The binder covered a largely helical face of a plasmid stabilization system protein from Alphaproteobacteria, together with the protein's N-terminus and neighbouring loops. It was a nanobody, and met this surface with its three CDR loops and part of its framework. Every structure and outcome described here came from a structural model and, though plausible, remains untested by experiment.

Target sequence: MTPKAVIFTPEALQDISDIYDWISSQGGAAIAASYLTRLESYCLCFDLLPERGSLRHDLRKGLRVTSFERRITLTSVVTQTEVIFVRLFRRGRDWEALVRTETD

Starting nanobody: EVQLVESGGGLVQAGESLRLSCAASGSISGISSEGWYRQPPGKQREGVAAIAIDDRTLYAESVKGRFAISKANAKNTVYLQMNSLRPEDTAVYYCKVIVSGRRYWGQGTQVTVSS

Computed backbone of the complex, before any changes:
């Protein structure tokens, strides 16, 4: 079996765009681009090591929660063939509340 | 295209060390992730270690503290230092890289650890 595919949901892709905009507004486009490059590289490593972070079945069955640089909360689920990043939340958001209110 | 060549495998006794190397060649600009996985006999493939573009490392719990992943960017080579080897580390070890969104992996190198 090959390493798992790393997939971002449409919501996670929007989260990434929002994180870019936030960082860009604070420190400029170069800093934002560098940060997202490092974030993407980290997420791509999950293809080999998908079972990262803490399991939070209480929020969603199979949901795993990890942080990146103590600034981004990464949420993911792992299937037989994929690591699916469901949402990404910047520090300061009540991500647990947001996850609890989402359907699917 | 990208070619990966693993080396450094072999037969060793439990408690000994091996260092695996994975040399990348071809169109290798923009490596965004590198790592190692293994396939133990009769078992499914499992990830071992990964290294991100900023040198952040990740390890499987079963090897943490014993294995160390590193890279030499000038040589386009990723390494896996395997210390305190155990019989359960016996597997074919494969390296993997991601370049421009595409995954590549090598032919594998056999590591056999006898008690």
């Amino acid at each position: 079996m090959t390493p798992k595919a790393v997939i971002f949901t449409p919501e996670a892709l929007q989260d990434i765009s929002d994180i870019y905009d936030w960082i860009s507004s604070q420190g400029g486009a170069a800093i934002a681009a560098s940060y997202l490059t490092r974030l993407e590289s980290y997420c791509l490593c999950f293809d080999l090591l998908p079972e990262r972070g803490s399991l939070r079945h209480d929020l969603r069955k199979g949901l795993r929660v990890t942080s990146f640089e103590r600034r981004i909360t990464l949420t993911s689920v792992v299937t037989q063939t994929e690591v699916i990043f469901v949402r990404l939340f910047r520090r300061g958001r009540d991500w647990e509340a947001l996850v609890r209110t989402e359907t699917d | 295209e990208v070619q990966l060549v693993e080396s450094g495998g072999g037969l060793v006794q439990a408690g000994e060390s091996l260092r695996l190397s994975c040399a990348a060649s071809g169109s290798i600009s923009g490596i965004s992730s590198e790592g190692w996985y293994r396939q133990p006999p009769g078992k499914q493939r499992e990830g071992v270690a990964a290294i991100a573009i900023d040198d952040r490392t990740l390890y499987a719990e079963s090897v943490k503290g014993r294995f160390a992943i590193s890279k030499a960017n000038a040589k386009n080579t990723v390494y896996l230092q395997m210390n305190s080897l155990r019989p359960e580390d016996t597997a074919v070890y494969y390296c993997k890289v991601i370049v421009s969104g595409r995954r590549y992996w090598g032919q594998g190198t056999q590591v056999t650890v006898s008690s």

Residues are numbered sequentially along each chain, not by an antibody scheme. Each trial was built on and compared with the incumbent, the best design up to that point.

## Trial 1: position 98

Assuming the binder acquired arginine in place of Ile98, the complex was predicted to be about as stable as before. The CDR3 isoleucine had rested against the target's Leu44. Arginine kept that contact and added a salt bridge to the target's Asp47. The binder's Lys96 already paired with Asp47, so a second positive charge may have had little to add. The starting design remained the incumbent.

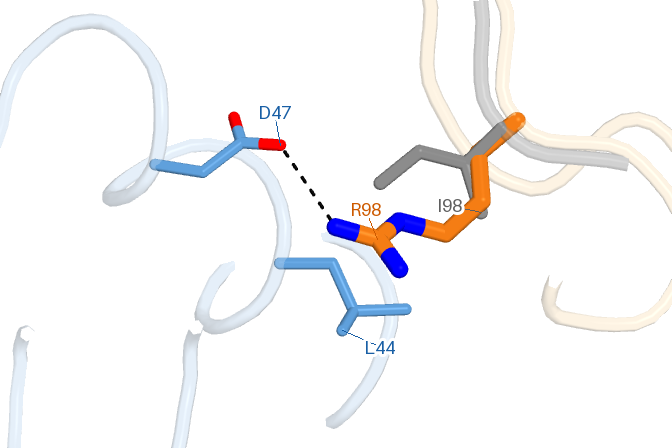
Arginine in place of Ile98 beside Leu44 and Asp47, with the old side chain gray, the new one orange and target residues blue. These views use one predicted model apiece and draw its polar contacts as dashes; the text follows the consensus of the predictions, so the two can differ.

## Trial 2: positions 32, 59 and 103

Checked in silico, threonine in place of Ser32, phenylalanine in place of Tyr59 and asparagine in place of Arg103 looked like a large downgrade. The model could no longer place the binder reliably. Ser32 and Tyr59 had made backbone hydrogen bonds to the target's Ser41 and Arg52, respectively, while Arg103 had bonded to the backbone of the target's Pro3 and Lys4. Asparagine may have been too short for that job, but the three effects could not be separated.

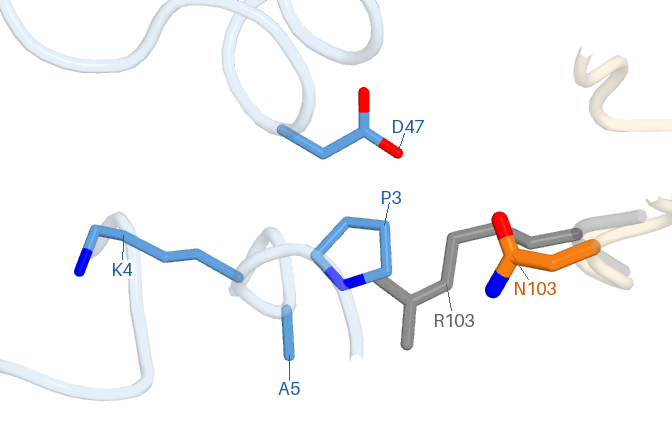
Asparagine in place of Arg103, with the target's Pro3, Lys4, Ala5 and Asp47.

## Trial 3: positions 53 and 58

The model suggested that arginine in place of Ile53 and proline in place of Leu58 left affinity far lower, with no dependable binding mode. Both CDR2 residues had supplied packing: Ile53 against the target's Arg38 and Ser41, and Leu58 against its Tyr42, Cys45, Phe46 and Arg52. The new arginine could have been repelled by Arg38, and proline could have distorted the binder's backbone.

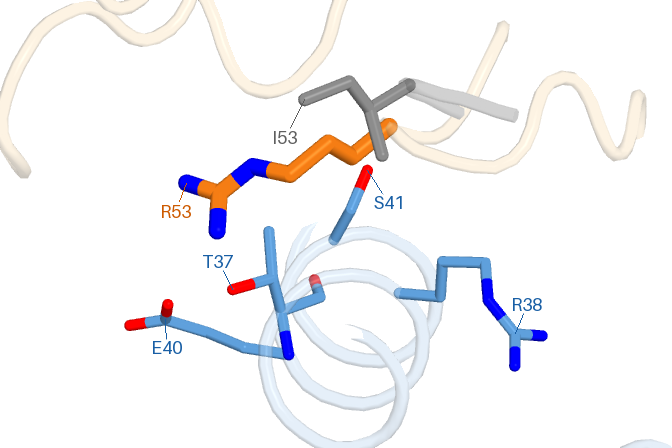
Arginine in place of Ile53, overlaid on the incumbent's pose near the target's Thr37, Arg38, Glu40 and Ser41.

## Trial 4: positions 50, 59 and 96

With tyrosine in place of Ala50, leucine in place of Tyr59 and phenylalanine in place of Lys96, the binder was expected to bind much less tightly. No credible complex emerged. Ala50 had sat against the target's Cys45, where a ring may not have fitted. Phenylalanine also could not reproduce the salt bridge from Lys96 to the target's Asp47. Neither explanation was tested alone.

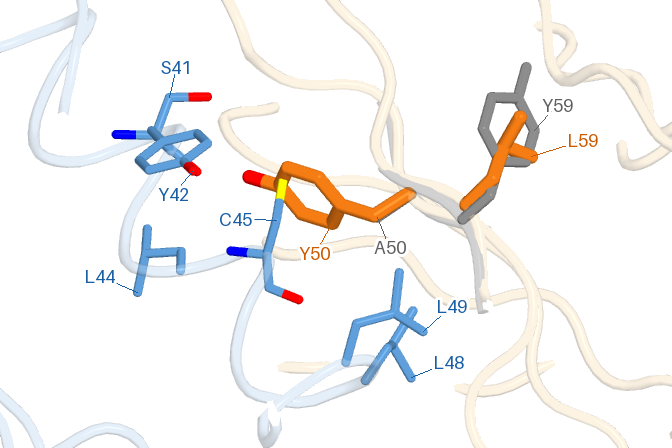
Tyrosine in place of Ala50 and leucine in place of Tyr59, overlaid on the incumbent's pose near the target's Tyr42, Cys45, Leu48 and Leu49.

## Trial 5: position 32

Between the incumbent and a variant with aspartate in place of Ser32, the better predicted binder was the incumbent, by far. This one CDR1 mutation left the binder's position uncertain. Serine's hydrogen bond to the target's Ser41 had used the backbone, which aspartate retained, so the side chain was the likelier problem. A negative charge probably sat poorly near the target's acidic Glu40 and nonpolar Leu44.

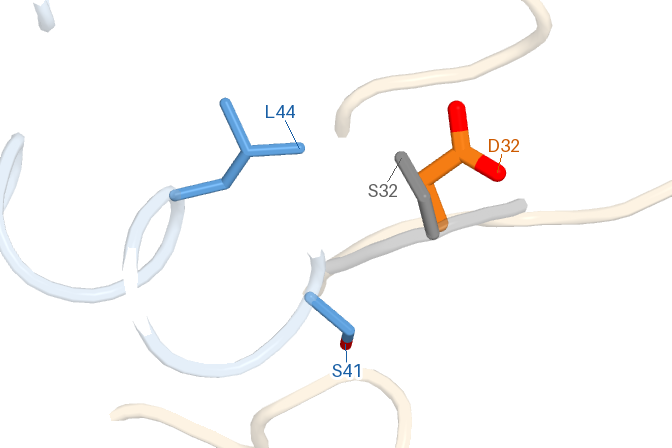
Aspartate in place of Ser32, overlaid on the incumbent's pose beside the target's Ser41 and Leu44.

## Trial 6: positions 51, 53 and 103

For lysine in place of Ile51, valine in place of Ile53 and tyrosine in place of Arg103, the computed result was much weaker binding. The model found no convincing arrangement. Ile51 had only grazed the target's Cys45, but this position usually faces a nanobody's core, where a charge is costly. Valine offered less surface to the target's Arg38, and tyrosine may not have replaced arginine's bonds near the target's N-terminus.

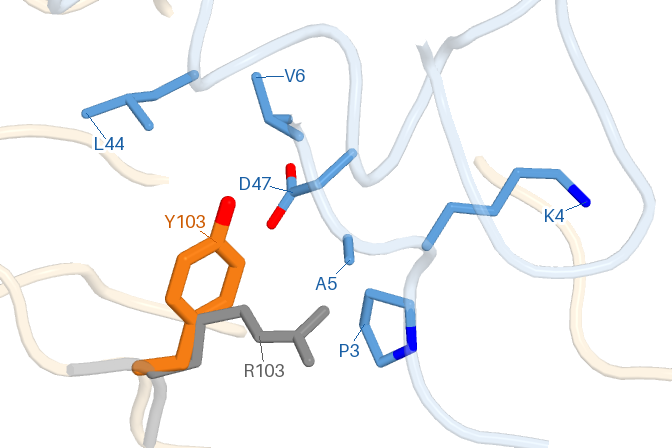
Tyrosine in place of Arg103, overlaid on the incumbent's pose near the target's Pro3, Lys4, Ala5 and Asp47.

## Trial 7: positions 50, 54 and 103

Given leucine in place of Ala50, glycine in place of Asp54 and serine in place of Arg103, the complex was predicted to be far less stable. The binder docked differently. Leu50 left the target's Cys45 and merely brushed its Ile16 and Glu40, while Ser103 bonded to its Asp21. Gly54 made no lasting contact, whereas aspartate had formed a salt bridge with the target's Arg38. The new contacts apparently did not compensate for the original fit.

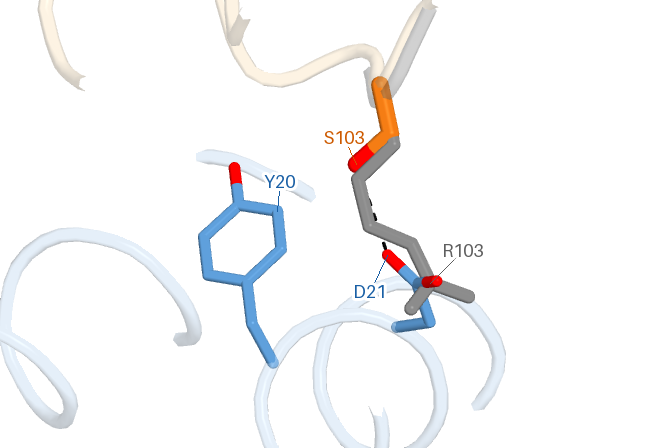
Serine in place of Arg103, with the old binder overlaid on the variant's pose near the target's Tyr20 and Asp21.

## Trial 8: positions 33, 52 and 98

In silico, valine in place of Ser33, serine in place of Ala52 and phenylalanine in place of Ile98 looked like a downgrade. Local packing actually grew: Val33 pressed on the target's Ser41, Leu44 and Cys45, which serine had only skimmed, and Phe98 reached Asp47 as well as Leu44. Ser52 stayed against Ser41. However, the binder's Arg56, Leu58 and Tyr59 lost their respective contacts with the target's Tyr42, Phe46 and Arg52. Added bulk may have nudged CDR2 away.

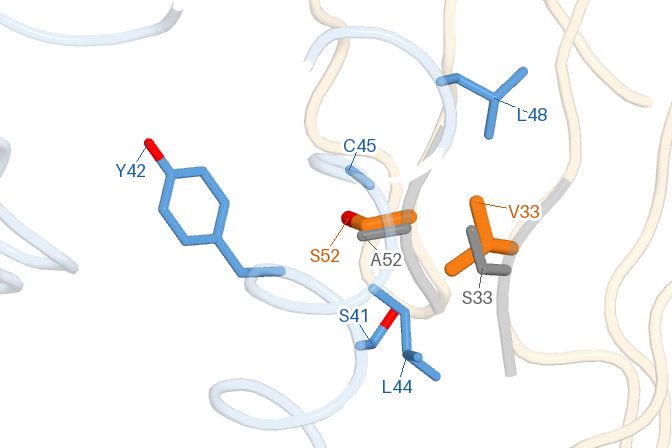
Valine in place of Ser33 and serine in place of Ala52, with the target's Ser41, Tyr42, Leu44 and Cys45.

## Trial 9: position 35

According to the model, leucine in place of Gly35 left affinity far lower, and the complex could not be predicted with confidence. The glycine had made only slight contact with the target's Leu48, which lay against the binder's Tyr37 and Lys96. Having no side chain was probably its contribution, since leucine would have competed for the space that Leu48 needed.

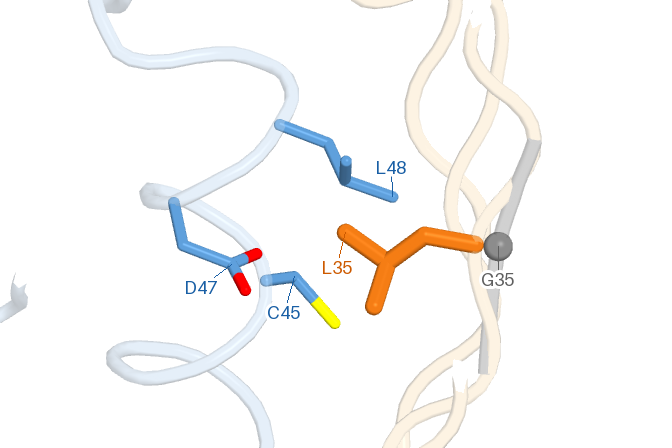
Leucine in place of Gly35, overlaid on the incumbent's pose near the target's Cys45, Asp47 and Leu48.

## Trial 10: positions 52, 56 and 58

With leucine in place of Ala52, lysine in place of Arg56 and glutamine in place of Leu58, the binder was expected to bind far less tightly. No reliable placement was found. Arg56 had lain on the target's Tyr42 and Phe68 and paired with its Glu69, and lysine preserved the charge. The likelier culprits were crowding where Ala52 had met the target's Ser41, or a polar amide on the patch that Leu58 had covered.

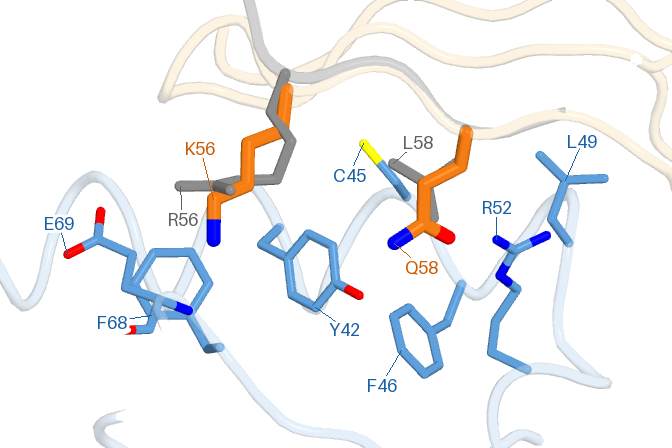
Glutamine in place of Leu58 and lysine in place of Arg56, overlaid on the incumbent's pose near the target's Tyr42, Phe46, Phe68 and Glu69.

## Trial 11: positions 32, 33 and 50

Of the incumbent and a variant with threonine in place of Ser32, threonine in place of Ser33 and glycine in place of Ala50, the model strongly preferred the incumbent. The variant had no well-defined binding mode. The threonines added branching close to the backbone beside the target's Ser41, and glycine removed the methyl group that had met the target's Cys45. Either could have disturbed a close fit.

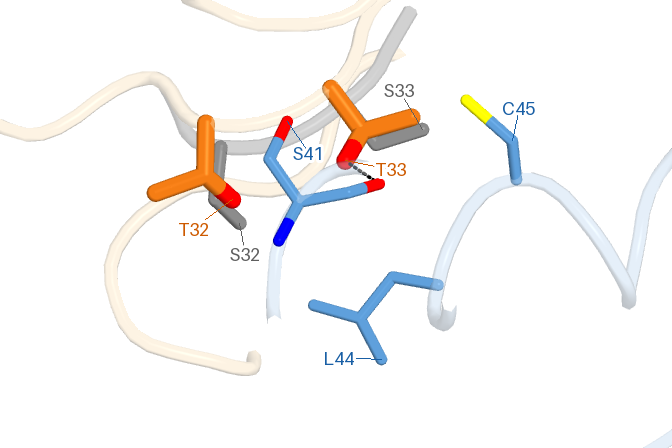
Threonine in place of both Ser33 and Ser32, with the target's Ser41, Leu44 and Cys45.

## Trial 12: positions 54 and 58

Computed for glutamine in place of Asp54 and glutamate in place of Leu58, binding came out far weaker, with no trustworthy docking. Glutamine removed the charge that had paired with the target's Arg38. Glutamate brought a charge to the target's Tyr42, Cys45 and Phe46, where shedding water would probably have been costly despite the target's nearby Arg52.

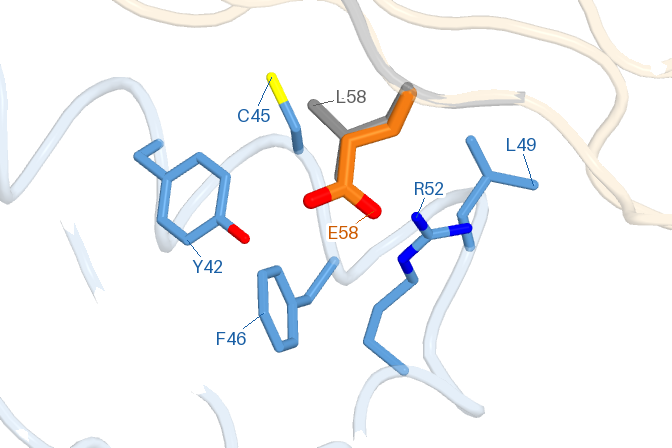
Glutamate in place of Leu58, overlaid on the incumbent's pose near the target's Tyr42, Cys45, Phe46 and Arg52.

## Trial 13: positions 32 and 58

Once the binder acquired threonine in place of Ser32 and glutamate in place of Leu58, the modelled complex was far less stable. Its geometry was again uncertain, this time with the binder's Asp54 intact. That pointed toward the loss of leucine's nonpolar packing, although threonine at position 32 had also appeared only in heavily penalized variants.

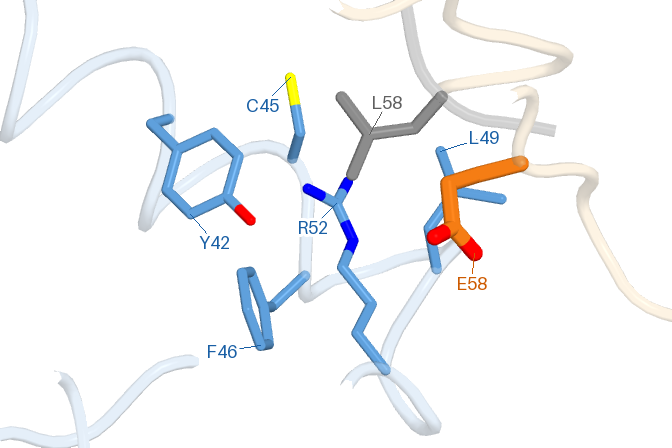
Glutamate in place of Leu58, with the target's Tyr42, Cys45, Phe46, Leu49 and Arg52.

## Trial 14: positions 56 and 59

Checked computationally, asparagine in place of Arg56 and isoleucine in place of Tyr59 looked like a wash. Asn56 kept the target's Tyr42 but gave up Phe68 and the Glu69 salt bridge, while also escaping arginine's proximity to the like-charged Arg38. Ile59 lost the backbone bond to the target's Arg52, and the binder's Leu58 picked up the target's Leu49. Neither replaced residue seemed essential, and the starting design stayed the incumbent.

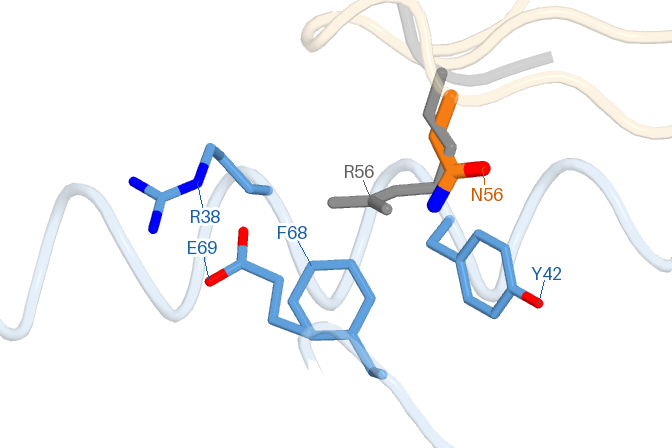
Asparagine in place of Arg56, with the target's Arg38, Tyr42, Phe68 and Glu69.

## Trial 15: position 34

The model suggested that tryptophan in place of Glu34 left affinity higher than before. Neither side chain made steady contact with the target. Elsewhere, the binder's Leu58 gained the target's Leu49, and its Arg56 was no longer close to the target's Arg38. Position 34 usually points into the nanobody, so replacing a charge with a nonpolar ring may have steadied CDR1. This variant became the incumbent.

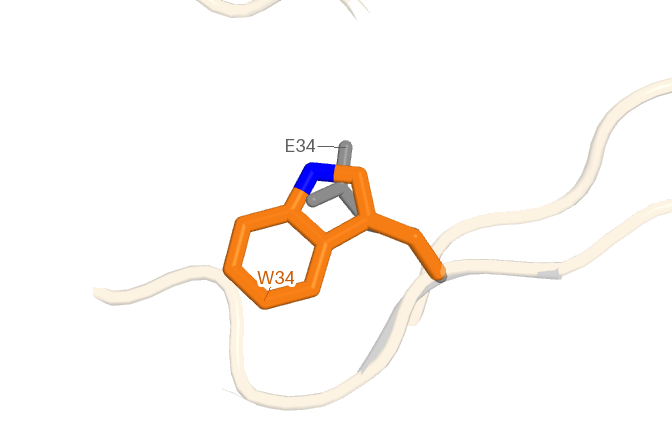
Tryptophan in place of Glu34, with no target residue close enough to be drawn.

## Trial 16: positions 32 and 99

With leucine in place of Ser32 and alanine in place of Val99, the binder was expected to bind more tightly. Leu32 kept the backbone bond to the target's Ser41 and added packing on Glu40, Ser41 and Leu44. The binder's Ser33 also settled against Leu44. Position 99 had no steady contact either way, so leucine's nonpolar reach was the likelier cause, though it was not tested alone. Both mutations were carried forward.

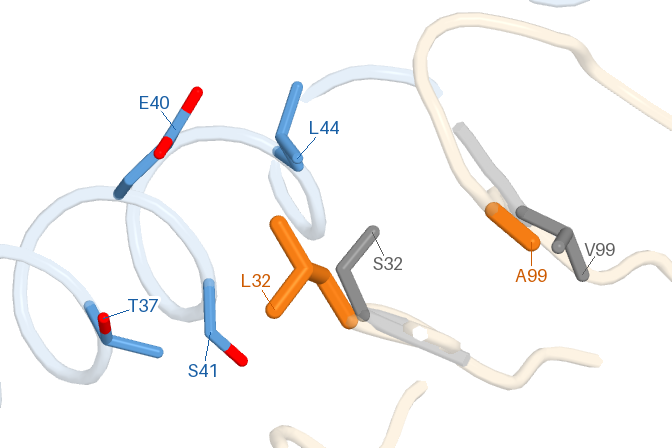
Leucine in place of Ser32 and alanine in place of Val99, with the target's Thr37, Glu40, Ser41 and Leu44.

## Trial 17: position 33

Of the incumbent and a variant with threonine in place of Ser33, the better predicted binder was the incumbent. Threonine extended serine's contact with the target's Leu44 to Ser41 and Cys45, but the binder's Asp54 lost its salt bridge to the target's Arg38, and contacts with the target's Met1 shifted. As with valine in trial 8, branching next to the backbone may have fitted awkwardly against the helix.

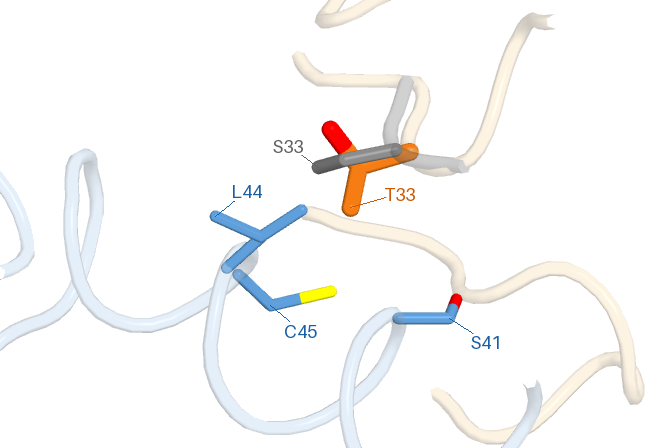
Threonine in place of Ser33, with the target's Ser41, Leu44 and Cys45.

## Trial 18: positions 33, 56 and 98

For tyrosine in place of Ser33, isoleucine in place of Arg56 and tyrosine in place of Ile98, the computed result was tighter binding. Tyr33 spread across the target's Leu44, Cys45, Asp47 and Leu48 and hydrogen-bonded to Asp47. Ile56 kept the target's Tyr42 and Phe68 without the Glu69 salt bridge, and Tyr98 stayed on Leu44. The binder's Asp54 lost its salt bridge here too, so that loss alone probably did not explain trial 17. Tyr33 changed the contacts most, but the gain belonged to the set, which became the incumbent.

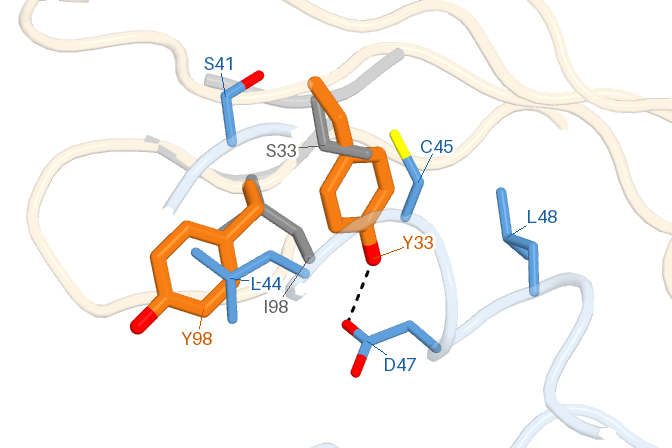
Tyrosine in place of both Ser33 and Ile98, with the target's Leu44, Cys45, Asp47 and Leu48.

## Trial 19: position 51

With the binder carrying leucine in place of Ile51, the complex was predicted to be far less stable. A faint contact with the target's Cys45 disappeared. The binder's Leu58 traded the target's Phe46 for Tyr42 and Arg52, Asp54 regained its salt bridge, and two framework contacts with the target's N-terminus were lost. These shifts hardly explained so large a drop; isoleucine's shape may have supported CDR2 from within.

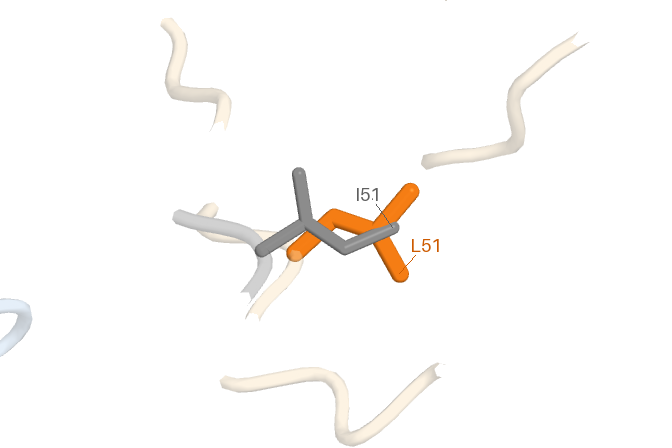
Leucine in place of Ile51, with no target residue close enough to be drawn.

## What the target wants

The best design came from trial 18. It carried Leu32, Tyr33, Trp34, Ile56, Tyr98 and Ala99, and was predicted to bind far better than the starting nanobody, through a confidently modelled interface.

Final sequence: EVQLVESGGGLVQAGESLRLSCAASGSISGILYWGWYRQPPGKQREGVAAIAIDDITLYAESVKGRFAISKANAKNTVYLQMNSLRPEDTAVYYCKVYASGRRYWGQGTQVTVSS

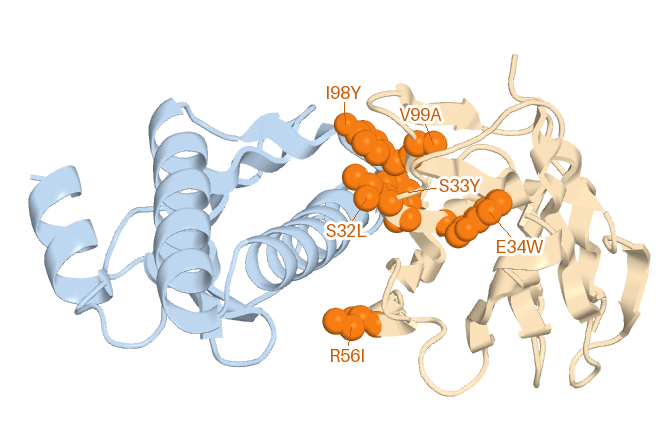
The whole final complex, with the target pale blue, the binder pale orange and side chains that differ from the start as orange spheres.

The predictions favored broad nonpolar coverage of the target's helical face from Ser41 to Leu48. On the binder, that meant leucine at 32 and tyrosine at 98 against the target's Leu44, and tyrosine at 33 to cover the face and bond to Asp47. Aliphatic residues at binder positions 53, 56 and 58 met the target's Arg38, Tyr42 and Phe68, and Cys45 and Phe46, respectively. The binder's Tyr37 and Lys96 lay against the target's Leu48, and its Arg103 ended up paired with Asp47. Behind the interface, the model preferred tryptophan to glutamate at 34, and isoleucine to leucine at 51.

The clearest things to avoid, by prediction, were aspartate at binder position 32, threonine at 33 and bulk at 35. Combined mutations also argued, less firmly, for keeping alanine at 50 and 52, leucine at 58 and arginine at 103. Adding salt bridges did not by itself bring a predicted gain; the model favored close packing, with small residues wherever the target came near the binder's backbone.